Designing a minibinder against a phage gp6-like connector protein

The target is a phage gp6-like head-tail connector protein from Paenibacillaceae, and the chain used here may be one domain of it.

Target sequence: MAILTSNELIGFYAEFASWEPSRLGPVILRANVYVEGQVTVPDPVPLELKLAVAMVVKDMAQDRRLSSTKQGDYQETFSYVSNDPKVEGILNKYRKNRGQKLWMI

The binder is a helical miniprotein of 71 residues.

Starting binder sequence: MEEELSFDEQLAIVRRMKEEFQEENPEEFEEVIAEAEGGDEKLQAFLAYMFENHPDDLEEYFEEALARKNS

Here is the predicted structure of the unmutated complex.
């Protein structure tokens, strides 16, 4: 289900070990949803995708658009787009088929 | 073949690769991490660089580690 867990995130960025779970959990969830909505996730989940989600979490955590409103976080996260070329490069390798999956029978 | 590397094992391998790369290629390593905004981001910048530029080396490292684990 989830690409990246909180324990895995802390393996990438130790700074999140000090965050309250109630604060960190929603950010991780939003980052996972952002990536899962764009890619087909292999089983087992590749380290490369976990890296992408971790970098998105870090970006979301530092983005003042996402930290400025409690009620608006969901809508702001929904509109979130990463500007990090490293993230985009990873996502392109795993992109979902863009409307082609129903043509085969 | 039988088992796969856990996340913790993969991170340990990547950290070792990073240390070896930095020791052997200090000037190139500094270019790789130039855009890292903090100490924790150095690992992520390195890993992204390896996936982009040296994916075969990265795979070889993981395959060797897996073979060692299973032997």
């Amino acid at each position: 289900m989830a690409i990246l867990t909180s324990n895995e995130l802390i393996g990438f960025y130790a700074e999140f070990a000090s965050w309250e779970p109630s604060r960190l959990g929603p950010v991780i969830l939003r980052a996972n949803v952002y990536v899962e909505g764009q890619v087909t996730v292999p089983d087992p989940v590749p380290l490369e995708l976990k890296l992408a989600v971790a970098m998105v979490v870090k970006d979301m955590a530092q983005d003042r658009r996402l930290s400025s409103t409690k009620q608006g976080d969901y809508q702001e996260t929904f509109s979130y787009v990463s500007n990090d070329p490293k993230v985009e490069g990873i996502l392109n390798k795993y992109r979902k088929n863009r409307g082609q999956k129903l043509w085969m029978i | 073949m039988e088992e796969e590397l856990s996340f913790d094992e993969q991170l340990a391998i990547v950290r070792r690769m990073k240390e070896e790369f930095q020791e052997e290629n200090p000037e190139e390593f500094e270019e790789v991490i130039a855009e890292a905004e903090g100490g924790d981001e150095k690992l992520q910048a390195f890993l992204a660089y390896m996936f982009e530029n040296h994916p075969d080396d990265l795979e070889e490292y993981f395959e060797e580690a897996l073979a060692r684990k299973n032997s």

The site is mostly helical. It includes the target's nonpolar F12, L47, L51 and I90, its loop residue Y13, and charged residues such as E8, E48, K58, K86 and K93. The binder faces it with helices 1 and 3 and a little of helix 4. All structures and rankings here come from computation, and none has been measured. Each variant is built on the current lead, initially the starting design, and is compared with it.

We begin with F7L + Q10Y, both in binder helix 1. F7 rests against target E8, F12, L47 and K50, while Q10 only grazes target L47. The variant ranks far lower, and the model cannot place it reliably. Leucine may cover too little of the surface that the ring filled, although the bulky tyrosine could also be responsible.

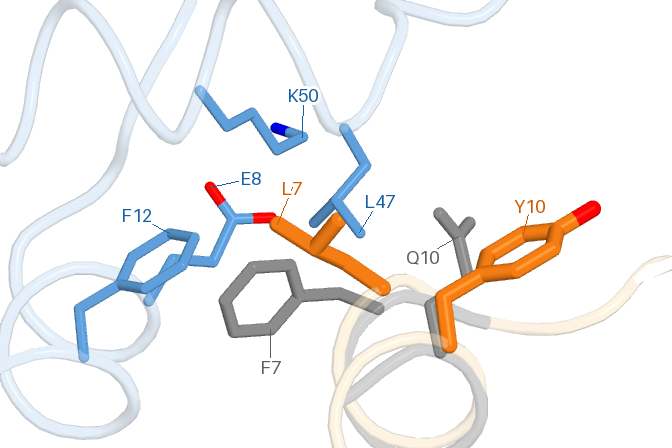
F7L + Q10Y overlaid on the earlier pose near target E8, F12, L47 and K50, with old side chains gray, new ones orange and target residues blue. The close-ups each come from a single predicted structure, whose polar contacts are dashed; a bond that most other predictions lack is treated as absent in the text.

E41W + L47N alters helix 3. Binder E41 lies at the edge of target Y13 and K58, and binder L47 sits against the target's L47 and L51. This pair ranks far below the lead, with no dependable pose. Burying an amide among leucines without hydrogen-bond partners is usually costly, which offers one plausible explanation.

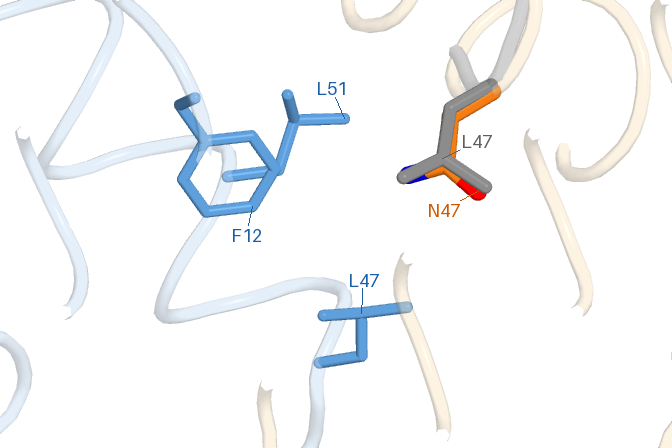
L47N overlaid on the earlier pose, with target F12, L47 and L51.

F7V + Q44E + L47F combines edits in both helices. Binder F7 and L47 share the patch around target L47, while Q44 hydrogen-bonds to the backbone of target F12 and lies against F12, Y13, L51 and M55. The result is a lower rank. The binder adopts another pose, with V7 on target A2, E44 on V33, and F47 on P26, L29 and R30. Together the edits seem to spoil the fit to the original site.

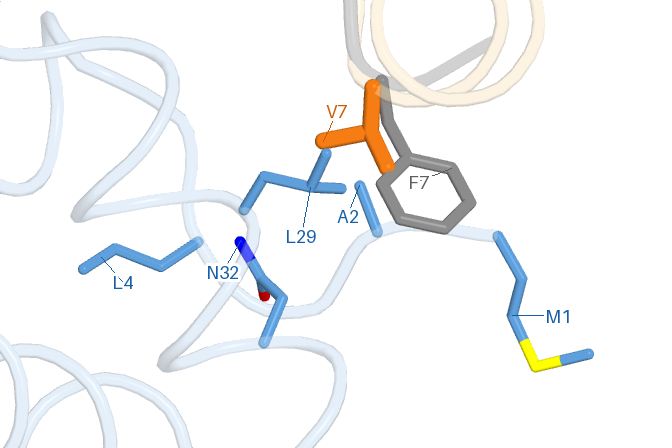
F7V with the old binder overlaid on the new pose, near target A2, L4, L29 and N32.

In L11M + Q44W, the binder exchanges a leucine that covers target G11 and F12, along with the glutamine bonded to the F12 backbone. The variant ranks lower. M11 touches only target F12. W44 hydrogen-bonds to target Y13 and contacts Y13, L51 and M55, but loses F12. The large indole may be a poor trade for that backbone bond.

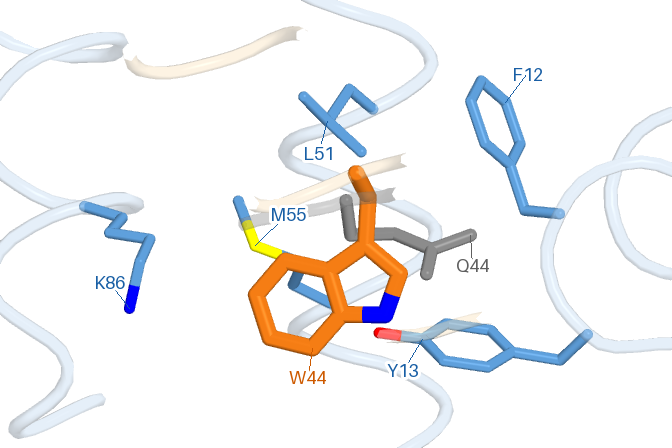
Q44W beside target F12, Y13, L51 and M55.

F51A + E52L moves farther along helix 3. Binder F51 leans on target E48 and makes a backbone hydrogen bond with K93, while E52 has no lasting contact. This variant ranks higher and becomes the current lead. A51 keeps both interactions, so they do not require the ring, and L52 reaches target G89 and I90. Elsewhere, binder L11 gains target L47 and binder E41 forms a salt bridge with K58, though binder R15 loses its bond to the G11 backbone. The added nonpolar packing probably helps, but the edits are not tested separately.

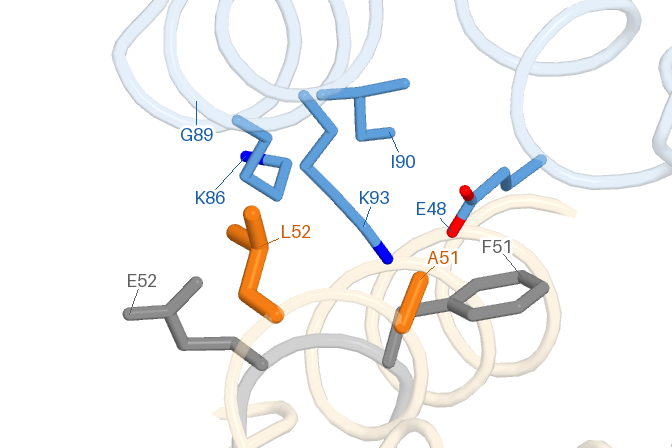
F51A + E52L with target E48, K86, G89, I90 and K93.

A51S + L52Q puts polar groups at the same positions, where the binder's alanine meets target E48 and K93 and its leucine meets G89 and I90. The ranking falls. S51 retains the alanine's contacts and adds a hydrogen bond to target E48, but Q52 merely brushes G89. An exposed hydrogen bond competes with water and may not repay the lost packing.

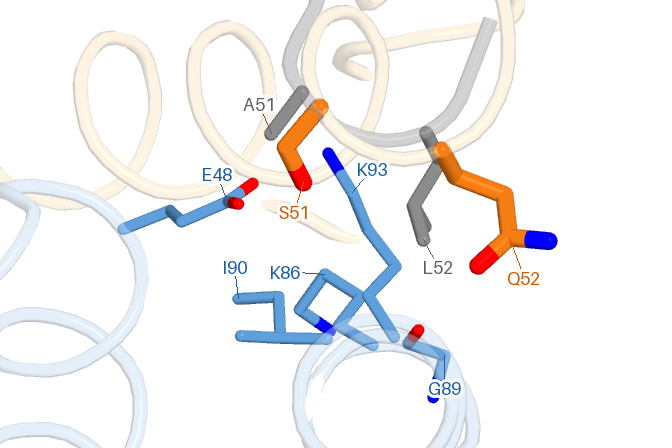
A51S + L52Q with target E48, G89, I90 and K93.

Next is F7N + E41F. Binder F7 still spans target E8, F12, L47 and K50, and E41 now lies on Y13 while pairing with K58. The variant ranks far lower and has no trustworthy pose. Removing an aromatic contact and a salt bridge together makes it impossible to say which loss matters more.

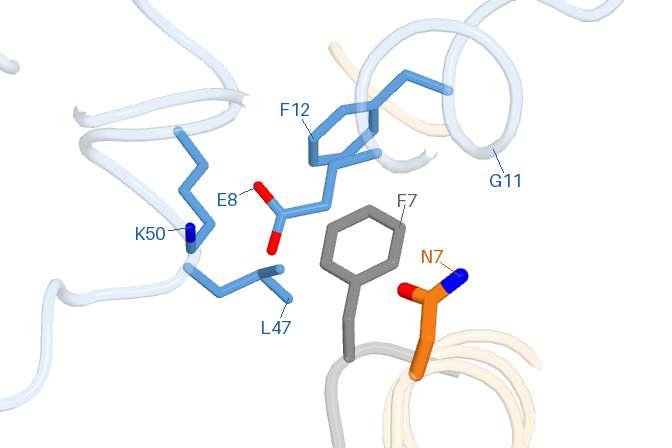
F7N overlaid on the earlier pose, with target E8, F12, L47 and K50.

L11F + L52M swaps two binder leucines, the first touching target G11, F12 and L47, the second G89 and I90. Compared with the lead, it ranks far lower. F11 keeps G11 and F12 but loses target L47, and M52 shifts to K86 and G89, away from I90. Both replacements are hydrophobic, so the shape needed to reach those aliphatic partners seems to matter too.

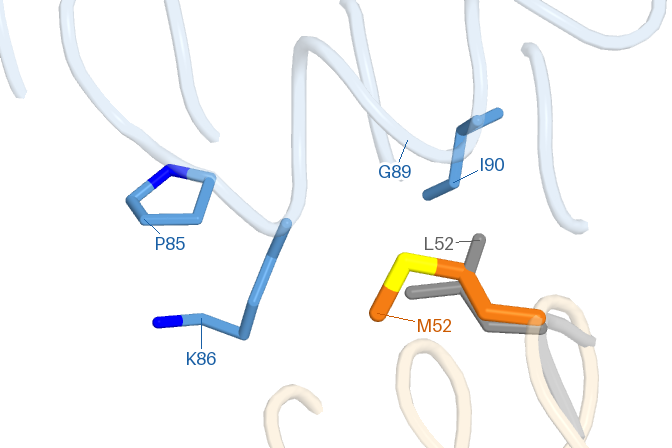
L52M near target K86, G89 and I90.

Q10F + A48I enlarges binder Q10, now resting on target L47, and A48, which sits against target K86. A far lower rank follows, and the placement is uncertain. Either side chain could crowd the interface, and a beta-branched isoleucine is especially hard to fit where a methyl group meets the target.

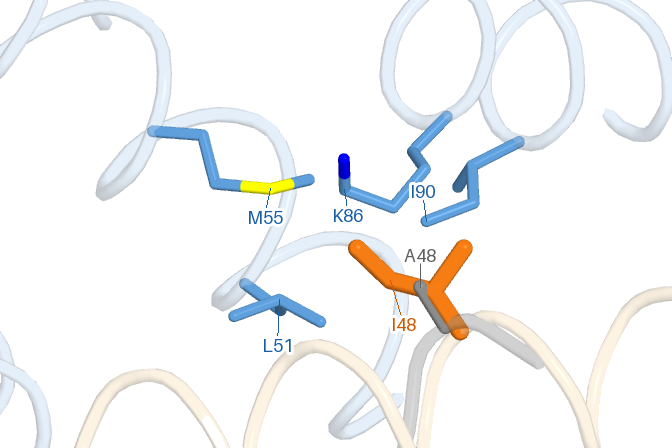
A48I overlaid on the earlier pose, with target L51, M55, K86 and I90.

Q10V + Q44I + A51R changes the binder's contacts with target L47 (from Q10), F12, Y13 and L51 (from Q44), and E48 and K93 (from A51). It ranks far lower, without a convincing pose. Isoleucine cannot donate the side-chain hydrogen bond to the F12 backbone, and arginine brings positive charge near K93, but these remain guesses at the cause.

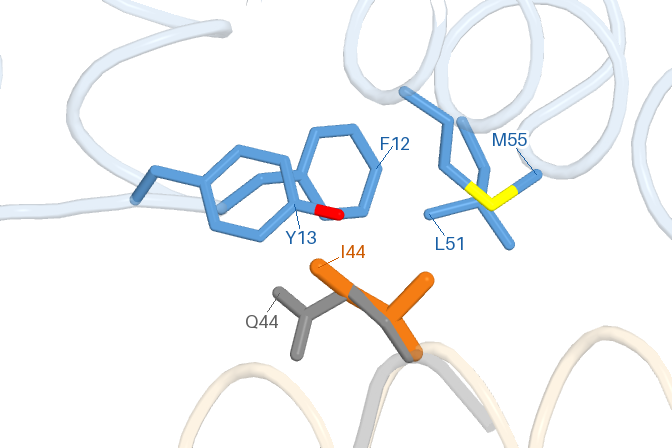
Q44I overlaid on the earlier pose, with target F12, Y13, L51 and M55.

F7S + D40F replaces the binder ring lying on target E8, F12, L47 and K50, plus a helix 3 aspartate with no persistent contact in this lead. The variant lands far lower in the ranking, and no reliable pose emerges. Serine presumably leaves the patch uncovered, and there is no sign that a ring at position 40 compensates.

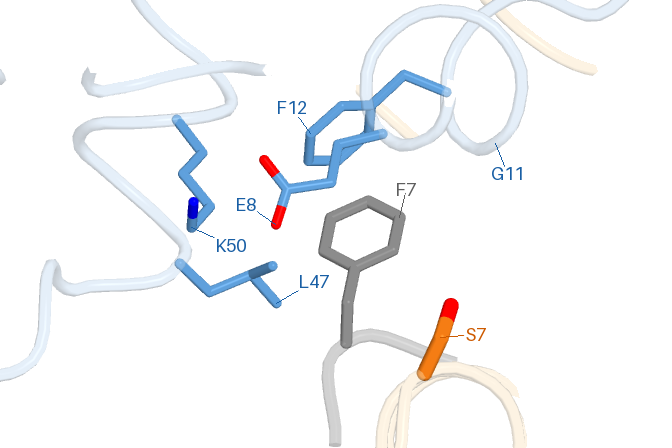
F7S overlaid on the earlier pose, with target E8, F12, L47 and K50.

F7V + L11E edits neighboring turns of binder helix 1, where F7 and L11 both contact target F12 and L47. It ranks far lower, and the model finds no secure placement. Valine offers less surface, and glutamate puts a charge against nonpolar side chains, so both could plausibly hurt.

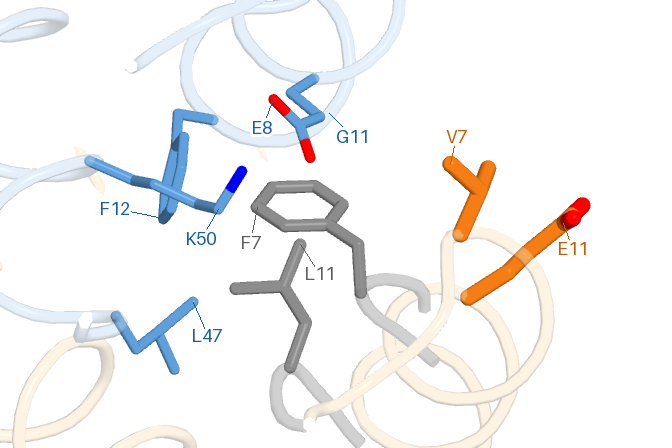
F7V + L11E with target E8, G11, F12, L47 and K50.

E4P + Q44S pairs a binder loop position that makes no steady contact with the glutamine that bonds to the target F12 backbone and touches F12, Y13 and L51. The variant ranks far higher and takes over as the current lead. P4 stays clear of the target, while S44 rests on Y13 and hydrogen-bonds to it. Binder D40 now touches target F12 and Y13 and bonds to the A14 backbone. A small polar residue may let helix 3 settle closer to this loop, although proline could also contribute by stiffening the binder.

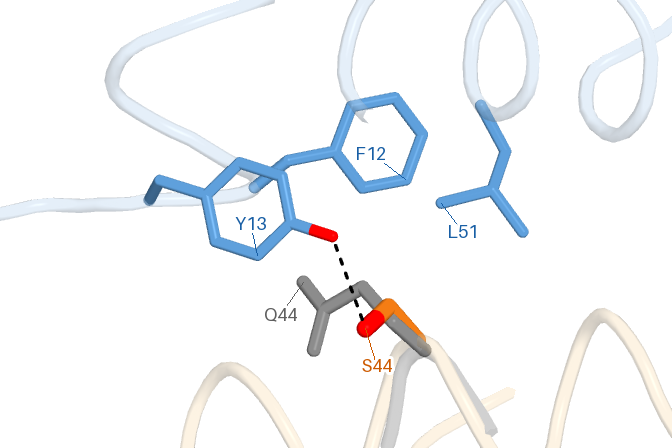
Q44S beside target F12, Y13 and L51.

L11M + E59R + Y61R changes the binder leucine on target G11, F12 and L47, and two helix 4 residues with no regular target contact. This ranks higher, and all three edits are carried forward. M11 touches target F12 and L47, while neither arginine makes a lasting contact. Binder F7 trades K50 for G11, E41 gains Y13, and S44 now bonds to the F12 backbone, while D40 stops packing against F12 and Y13. These shifts do not clearly explain the gain. L11M ranked lower alongside Q44W, so its value cannot be read apart from its companions.

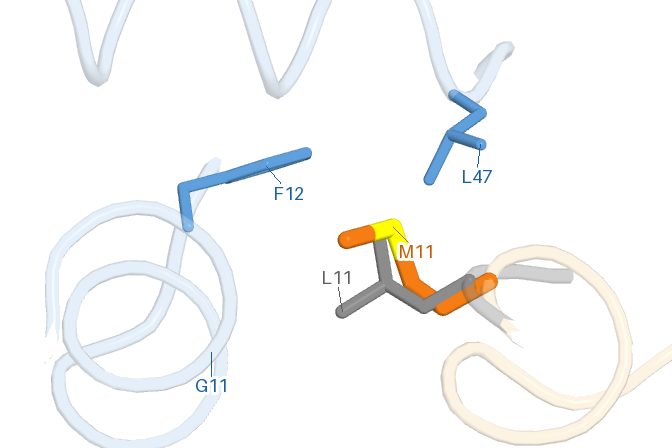
L11M with target G11, F12 and L47.

F7I + D40G alters binder F7, now on target E8, G11, F12 and L47, and D40, which bonds to the A14 backbone. The variant ranks below the lead. I7 reaches only target E8 and L47, G40 scarcely meets F12, and binder L47 loses its own contact with F12. Thinner coverage of F12 and the missing hydrogen bond are both likely costs.

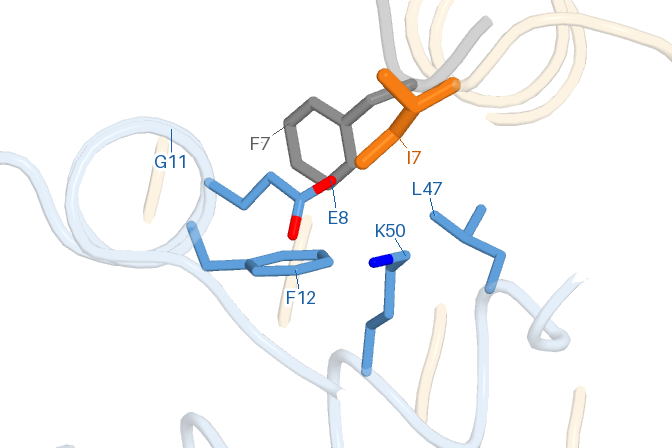
F7I with target E8, G11, F12 and L47.

F7Y + S44A + F62Y adds hydroxyls to binder F7 and F62, which both touch target L47, and removes the one on S44 that bonds to the F12 backbone. The combination ranks far lower. Y7 bonds to the target E8 backbone and contacts E8, L47 and K50, but leaves G11 and F12. A44 sits on F12 and Y13 without a hydrogen bond, Y62 hardly reaches target L47, and binder D40 loses its bond to A14. Small size alone may not suffice at position 44, though the tyrosines could share the blame.

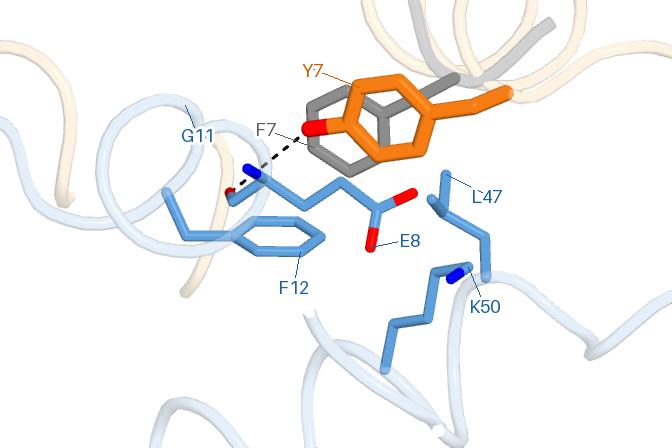
F7Y with target E8, F12, L47 and K50.

F7Y + E41W edits the binder ring on target E8, G11, F12 and L47, and the glutamate that lies on Y13 and pairs with K58, close to the like-charged E15. It ranks lower. Y7 bonds to the target E8 and F12 backbones and contacts E8, F12 and L47. W41 lies against Y13, E15 and K58 and hydrogen-bonds to E15. However, the salt bridge is gone, as are the bond from binder D40 to A14 and the contact of F62 with target L47. The new bonds apparently do not offset these losses.

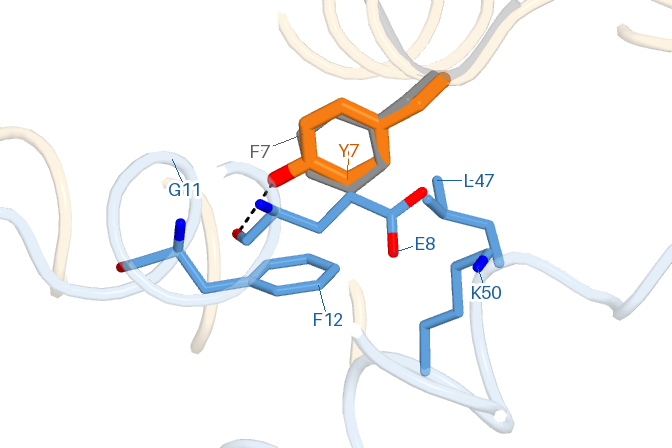
F7Y with target E8, G11, F12 and L47.

The best design overall carries E4P + L11M + Q44S + F51A + E52L + E59R + Y61R. It ranks far higher than the start, and its interface is predicted with confidence.

Final binder sequence: MEEPLSFDEQMAIVRRMKEEFQEENPEEFEEVIAEAEGGDEKLSAFLAYMALNHPDDLRERFEEALARKNS

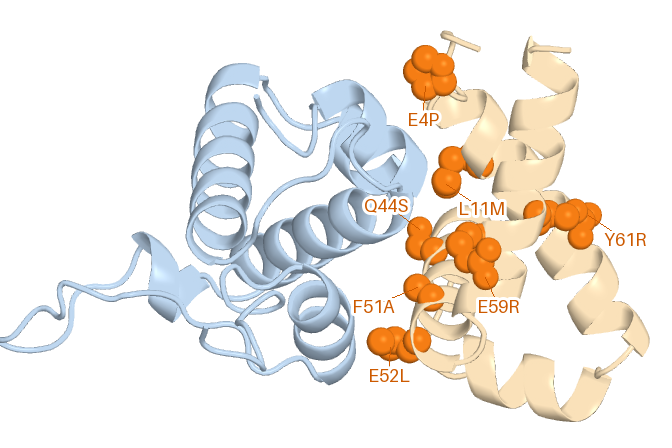
The final complex, with the target pale blue, the binder pale orange and side chains that differ from the start as orange spheres.

For this target, the predictions favor nonpolar coverage of F12 and L47 by binder F7, M11 and L47, with Q10 and F62 also touching target L47. Phenylalanine is the preferred residue at binder position 7: every variant replacing it ranks lower, though each carries other edits. At the target's loop, the favored arrangement is polar, with binder S44 and D40 bonding to the F12 and A14 backbones and E41 pairing with K58. Farther along helix 3, the predictions favor alanine at 48 and 51, and leucine at 52 to reach target G89 and I90.

The same predictions argue against polar or charged groups on the hydrophobic patch, bulky replacements at binder positions 10, 41, 44 and 48, and new hydrogen bonds gained at the expense of existing packing. Because the edits come in groups, each of these preferences is an inference from the computed rankings.